How does a nanobody grip a surface where greasy side chains lie beside charged loops? The target, a redoxin family protein from Paenibacillus, offers hydrophobic strand and helix residues bordered by aspartates, glutamates and lysines. A binder must cover the former without stranding the latter away from water.

Target sequence: MYVKFWASWCPICLAGLEEINNLSKEEKDFIVLTIVAPGYKNEKDTEAFKKWFSGVEEAPDLIVMLDEGGKIAEQFQVRGYPTSSYIDSNGMIVKTVPGHVDNKQIRESFATIK

Starting nanobody: QVQLVESGGGLVQAGGSLRLSCTASGRTDNILLIAWFRQAPGKEREFLATVLTDDDETYYMDSVKGRFTISRDKGKNTVYLQMDSLKPEDTAVYYCTALQFTGGPKLYWGQGTQVTVSS

The predicted pose of the binder on its target:
Amino acid sequence: MYVKFWASWCPICLAGLEEINNLSKEEKDFIVLTIVAPGYKNEKDTEAFKKWFSGVEEAPDLIVMLDEGGKIAEQFQVRGYPTSSYIDSNGMIVKTVPGHVDNKQIRESFATIK
Amino acid sequence: QVQLVESGGGLVQAGGSLRLSCTASGRTDNILLIAWFRQAPGKEREFLATVLTDDDETYYMDSVKGRFTISRDKGKNTVYLQMDSLKPEDTAVYYCTALQFTGGPKLYWGQGTQVTVSS
Repeated sequence: MYVKFWASWCPICLAGLEEINNLSKEEKDFIVLTIVAPGYKNEKDTEAFKKWFSGVEEAPDLIVMLDEGGKIAEQFQVRGYPTSSYIDSNGMIVKTVPGHVDNKQIRESFATIK
Repeated sequence: QVQLVESGGGLVQAGGSLRLSCTASGRTDNILLIAWFRQAPGKEREFLATVLTDDDETYYMDSVKGRFTISRDKGKNTVYLQMDSLKPEDTAVYYCTALQFTGGPKLYWGQGTQVTVSS
């Protein structure tokens, strides 16, 4: 499982939304999951985020999980946005990488993650 | 521990329908999503569809969109995959998986259920 932590106010995150949406549509043996934390680190509340995201046309297929209050982000030790976390088939966090990663890097990482 | 059991697989003619079930038991608190994968003979396993448990939002890969429908029975800890307009290419072992967040992420997998679509 690939997990991207992002925020609606993060310009680098927004610039990458179409790319990660394209990966989420491709045939693959892992899930592309993205996580936003309403009410955490200046993110919109749940209702406002959902309304804002419904107007985002670049990522219609993207799975967005809402981590209200940032509890999941804290357990992944997320320090900033965007942050990528790579999870194996047993649910173990293999690595967490701050900063933008592209789709090629994501697929290369999963070539060695089982 | 969470245990997942798939059921509802079998043999069906092309154009037919099947409904798969995935039932979770054990410590099922904080399951955040349930997903379906399949693996055809000689191919890699592929992600098909998921449902988020907080708002029941559903997501589908294009290969199954419009033919497959995921739904959830909250009272039974069960997720269904309704498969319509089945094709021989849908022949595979179908797996459900669940993501649980209890002190960290954990993924659980069922043993799989065979679906065979004859022409």

All structures here are computed, as is every verdict on whether binding rises, falls or holds; nothing is measured. Each candidate is made from and compared with the incumbent, the best design so far. Mutations are always in the nanobody, and numbering runs sequentially along each chain.

Problem. In CDR3, P105 rests against target F76, I87 and I93, and L107 against target M1, S89 and G91. What follows from P to L at position 105 with L to H at position 107?

Solution. Computed binding falls sharply. L105 keeps only target F76, H107 merely grazes its neighbours, and nanobody F101 loses target F76. Hydrophobic packing probably suffers, though neither mutation is isolated.

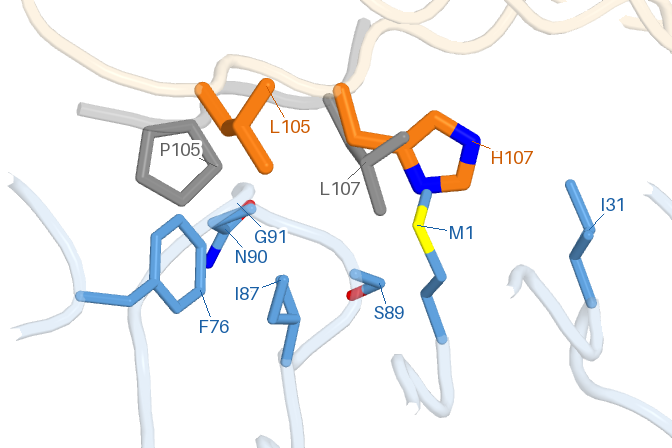
P to L at 105 and L to H at 107 near target M1, F76 and I87, with old side chains gray, new ones orange and target residues blue. Dashes in these pictures mark polar contacts in a single prediction; the text follows the consensus of the predictions, so the two can differ.

Problem. Y59 in CDR2 lies on target L62 and I63, while F101 in CDR3 meets target I72, Q75 and F76. How does Y to N at position 59 fare with F to L at position 101?

Solution. The pair is predicted to be very harmful. No reliable complex emerges, so the cost of removing each aromatic ring cannot be separated.

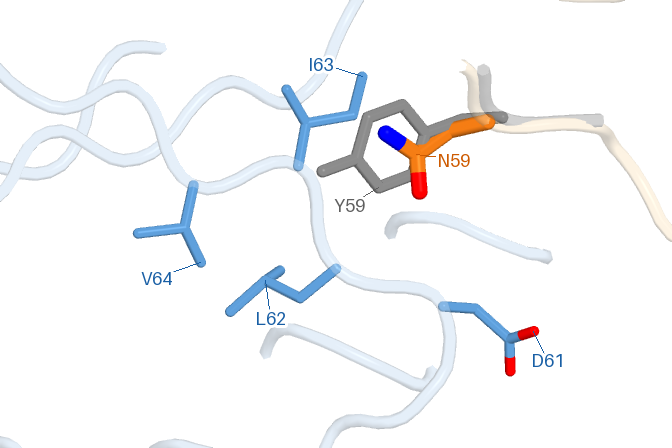
Y to N at 59 beside target D61, L62 and I63.

Problem. What if Y to W at position 59, over target L62 and I63, joins L to F at position 107, next to target M1, S89 and G91?

Solution. A large predicted loss follows, with no dependable binding geometry. Both side chains grow, so crowding is possible at either site.

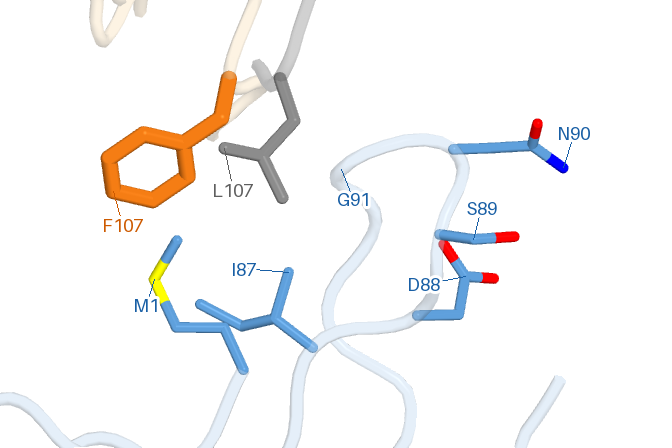
L to F at 107 near target M1, S89 and G91.

Problem. What does F to L at position 101 do alone, where the ring touches target I72, Q75 and F76?

Solution. It is predicted to weaken binding greatly, and the nanobody cannot be placed with confidence. Hydrophobicity alone apparently does not satisfy this helical patch.

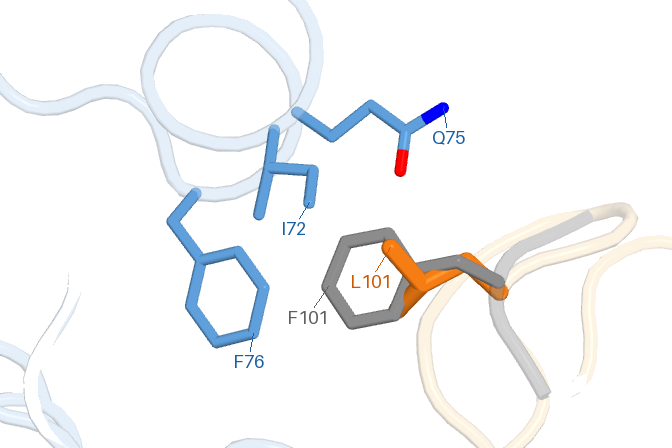
F to L at 101 beside target I72, Q75 and F76.

Problem. L32 in CDR1 contacts target M65. Does L to I at position 32 matter?

Solution. Computed binding drops steeply, leaving the pose uncertain. Isoleucine has leucine's volume but branches closer to the backbone, which may disturb the loop or its fit against the methionine.

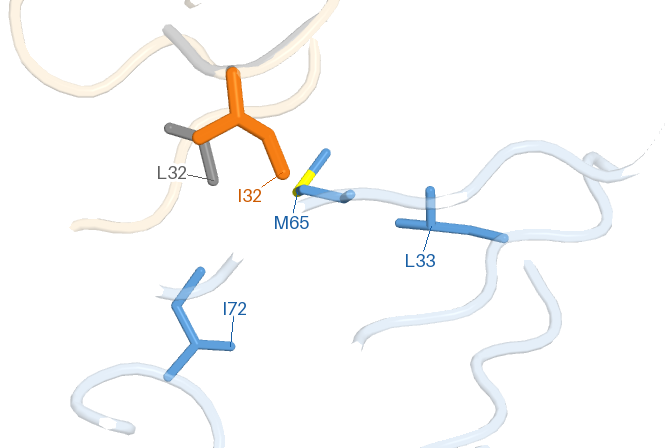
L to I at 32, laid onto the earlier design's pose, near target L33 and M65.

Problem. Y59 covers target L62 and I63. What about Y to R at position 59?

Solution. This is predicted to be harmful. Arginine keeps both contacts, reaches target D61 and hydrogen-bonds to the backbone of target L62. However, nanobody L52, M61 and F101 lose target M65, K25 and Q75, respectively. The local gain may come at the expense of the wider fit.

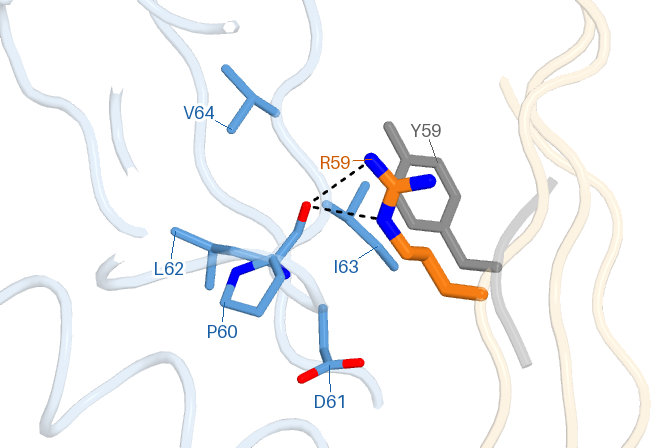
Y to R at 59 beside target D61, L62 and I63.

Problem. L99 in CDR3 leans on target M1. What is the effect of L to E at position 99?

Solution. The predicted loss is large, and no trustworthy pose remains. A carboxylate in these greasy surroundings would probably give up water without finding a partner.

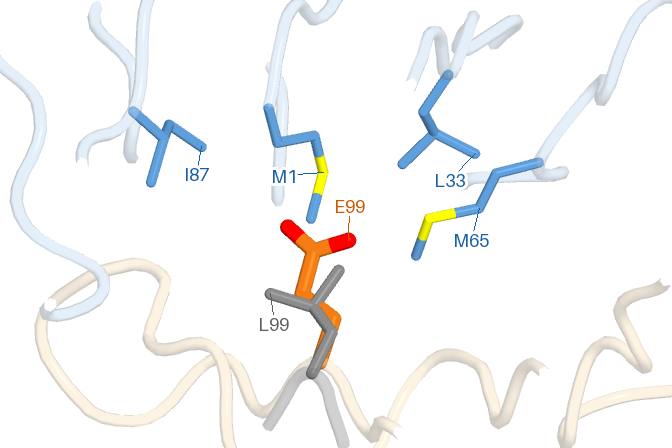
L to E at 99 near target M1, L33 and I87.

Problem. F101 sits against target I72, Q75 and F76. How does F to I at position 101 compare?

Solution. Computed binding goes up greatly, and this candidate becomes the incumbent. Isoleucine keeps target I72 and F76 but releases Q75, which gains a hydrogen bond from the backbone of nanobody G103. Nanobody E46 also meets target E27. Since leucine fares badly here, the likely advantage is shape: early branching may suit both the patch and the loop.

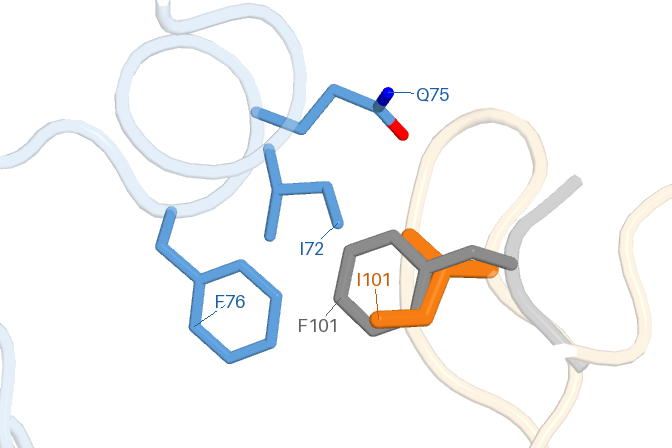
F to I at 101 beside target I72, Q75 and F76.

Problem. I34 in CDR1 has no steady target contact, and the backbone of G104 in CDR3 hydrogen-bonds to target Q75. What comes of I to V at position 34 with G to S at position 104?

Solution. The pair is predicted to be helpful, and both mutations join I101 in the incumbent. Neither new residue touches the target steadily, and the G103 bond and E46 contact also vanish. Nanobody F37 gains target F30, and L107 gains target M1. The effect may be indirect, and neither mutation can claim it alone.

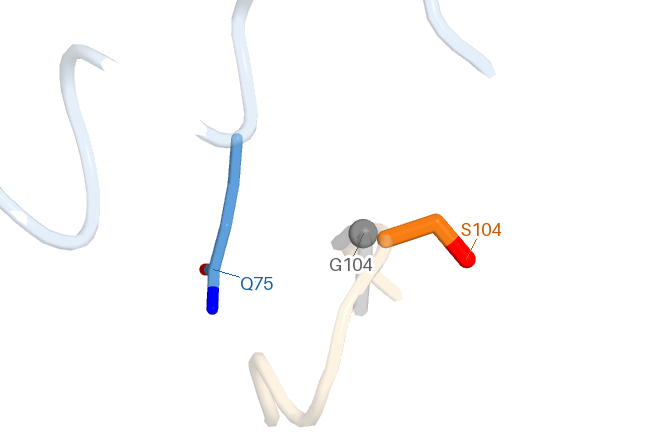
G to S at 104 near target Q75.

Problem. In CDR2, T50 touches target I63, and Y59 touches target L62 and I63. What happens with T to S at position 50 and Y to G at position 59?

Solution. Together they are predicted to weaken binding severely. Both smaller residues only brush target I63, while nanobody M61 loses target K25 and L107 loses target M1. Uncovering the exposed isoleucine is a plausible cause.

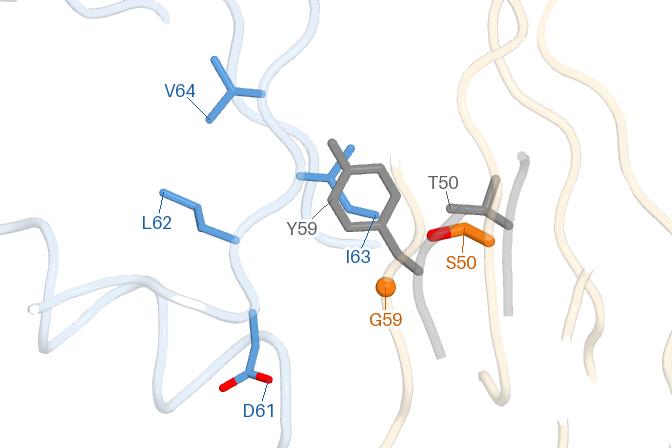
T to S at 50 and Y to G at 59 near target L62 and I63.

Problem. P105 nestles among target F76, I87 and I93. What does P to A at position 105 do?

Solution. A large loss is predicted. Alanine just skims target F76 and G91, although nanobody L33 gains target L33. Proline probably supplies both a filling ring and a constrained backbone.

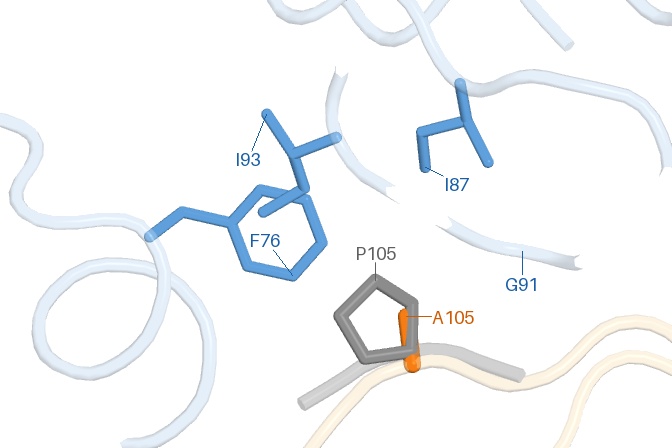
P to A at 105 among target F76, I87 and I93.

Problem. How does Y to I at position 59 fare, where tyrosine meets target L62 and I63?

Solution. Computed binding goes far down, with no reliable pose to inspect. Matching greasy neighbours with a greasy side chain is apparently insufficient here.

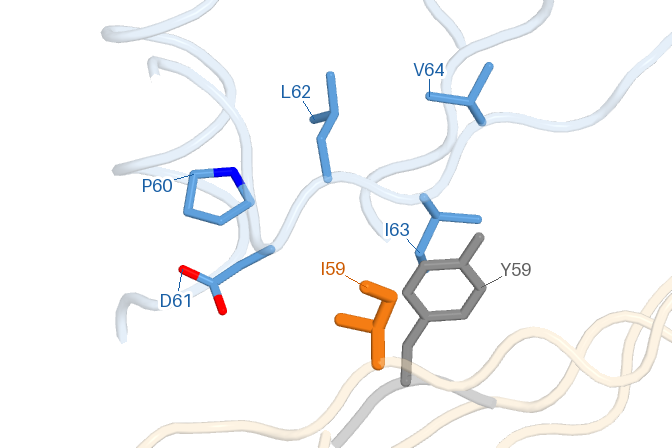
Y to I at 59 beside target D61, L62 and I63.

Problem. Y59 contacts target L62 and I63, while T97 in CDR3 grazes target I31. What results from Y to F at position 59 with T to S at position 97?

Solution. The combination is predicted to be very harmful. F59 trades target L62 for D61, S97 has no steady contact, and nanobody F37 loses target D29 and F30. The missing tyrosine hydroxyl may matter, but so may the missing threonine methyl.

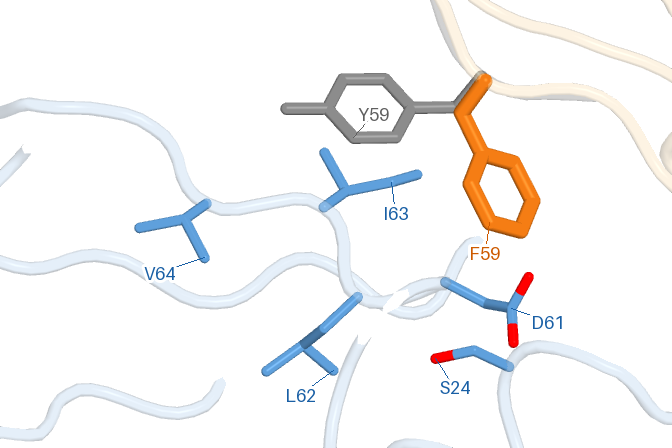
Y to F at 59 near target D61, L62 and I63.

Problem. K106 in CDR3 lightly touches target N90 and G91. What if K to Y at position 106 accompanies Y to L at position 59, over target L62 and I63?

Solution. Predicted binding is much weaker. L59 also swaps target L62 for D61, and Y106 only brushes target G91. A nonpolar group beside the aspartate may be unfavorable, though the mutations are not separated.

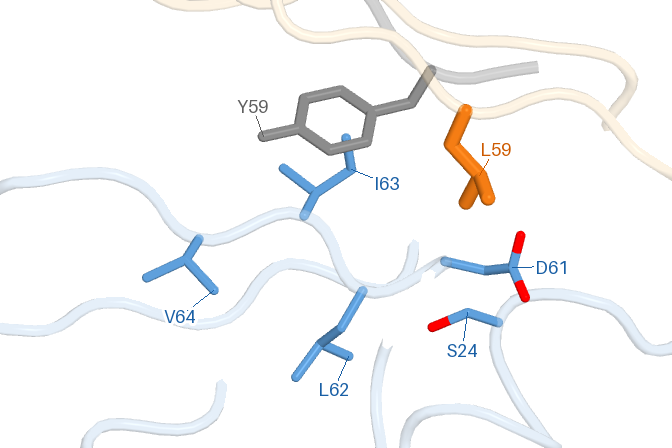
Y to L at 59 near target D61, L62 and I63.

Problem. Y59 lies on target L62 and I63, and I101 on target I72 and F76. How do Y to T at position 59 and I to F at position 101 combine?

Solution. They are predicted to be harmless, with binding about level, and the incumbent stays. T59 touches target S24 and hydrogen-bonds to the backbone of target D61; F101 regains target Q75. Nanobody A35 and F47 add contacts with target I31 and K28. Since isoleucine earlier outperforms phenylalanine, threonine may be compensating, but it is never tested alone.

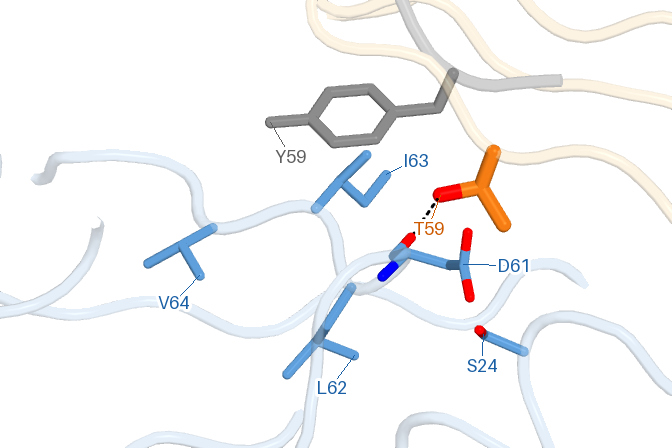
Y to T at 59 near target S24, D61 and I63.

Problem. L52 in CDR2 spans target I63 and M65. What about L to F at position 52?

Solution. Computed binding declines steeply, and the arrangement becomes uncertain. A rigid ring may be too bulky against this strand.

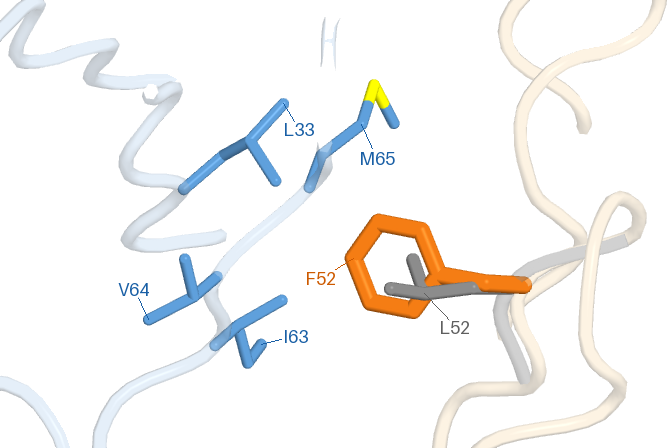
L to F at 52, laid onto the earlier design's pose, near target I63 and M65.

Problem. Nanobody L33 in CDR1 grazes target M1 and M65, as K106 does target N90 and G91. What follows from L to W at position 33 with K to S at position 106?

Solution. The result is a large predicted loss without a credible pose. Tryptophan may overfill the space, though the serine could contribute.

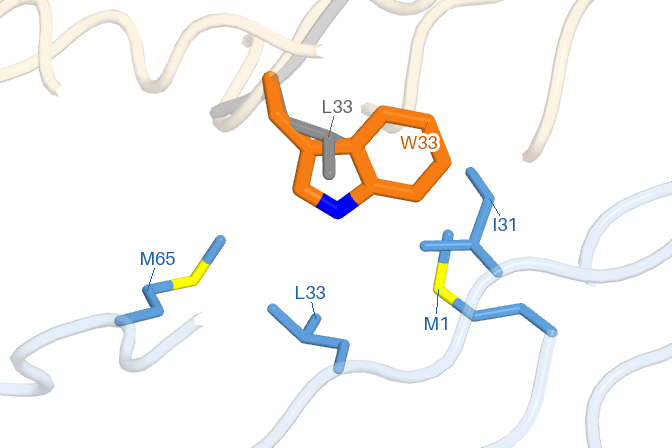
L to W at 33, laid onto the earlier design's pose, near target M1, L33 and M65.

Problem. P105 meets target F76, I87 and I93, and K106 skims target N90 and G91. How does P to M at position 105 fare with K to N at position 106?

Solution. The pair is predicted to weaken binding. M105 keeps target F76 and I87 but exchanges I93 for M1, while N106 only grazes target N90. Nanobody I101 loses target F76 and L107 loses target M1, suggesting that methionine displaces its neighbours.

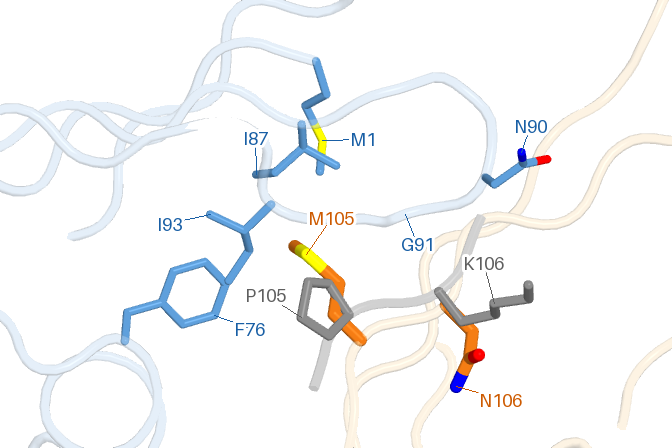
P to M at 105 and K to N at 106 near target M1, F76, I87 and N90.

Problem. L52 touches target I63 and M65, and L99 touches target M1. What comes of L to V at position 52 with L to W at position 99?

Solution. Computed binding plunges, and no dependable complex forms. Valine may fall short or tryptophan may crowd; there are no contacts to decide between them.

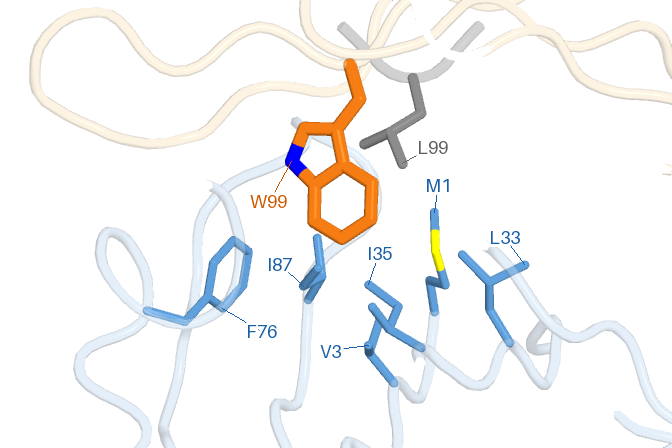
L to W at 99 near target M1, L33 and I87.

The best design carries I to V at position 34, F to I at position 101 and G to S at position 104. It has a confidently modelled interface and is predicted to bind far better than the start.

Final nanobody: QVQLVESGGGLVQAGGSLRLSCTASGRTDNILLVAWFRQAPGKEREFLATVLTDDDETYYMDSVKGRFTISRDKGKNTVYLQMDSLKPEDTAVYYCTALQITGSPKLYWGQGTQVTVSS

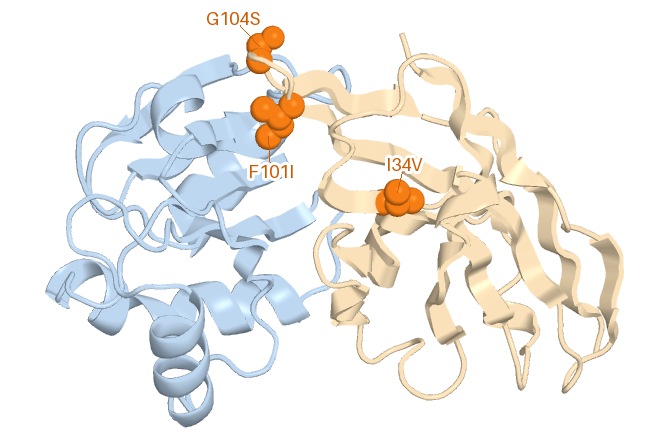
The whole final complex, with the target pale blue, the nanobody pale orange and side chains differing from the start as orange spheres.

The predictions favor closely fitted hydrophobic side chains. In CDR3, that means isoleucine at 101 against target I72 and F76, proline at 105 among target F76, I87 and I93, and leucines at 99 and 107 around target M1. The target's I63 and M65 strand favors leucines at nanobody positions 32 and 52, with T50 alongside. V34 and S104 are supported only as a pair.

Position 59 borders both greasy and polar groups. Tyrosine suits it, threonine is a possible alternative, and every nonpolar replacement tried appears in a candidate with a large predicted loss. Framework residues F37, F47, M61 and W109, all untested, complete the interface, with F47 and W109 hydrogen-bonding to the backbone of target K28 and S89.

The predictions argue against negative charge at 99, new bulky aromatics at the leucine sites, replacing P105, and treating leucine and isoleucine as interchangeable.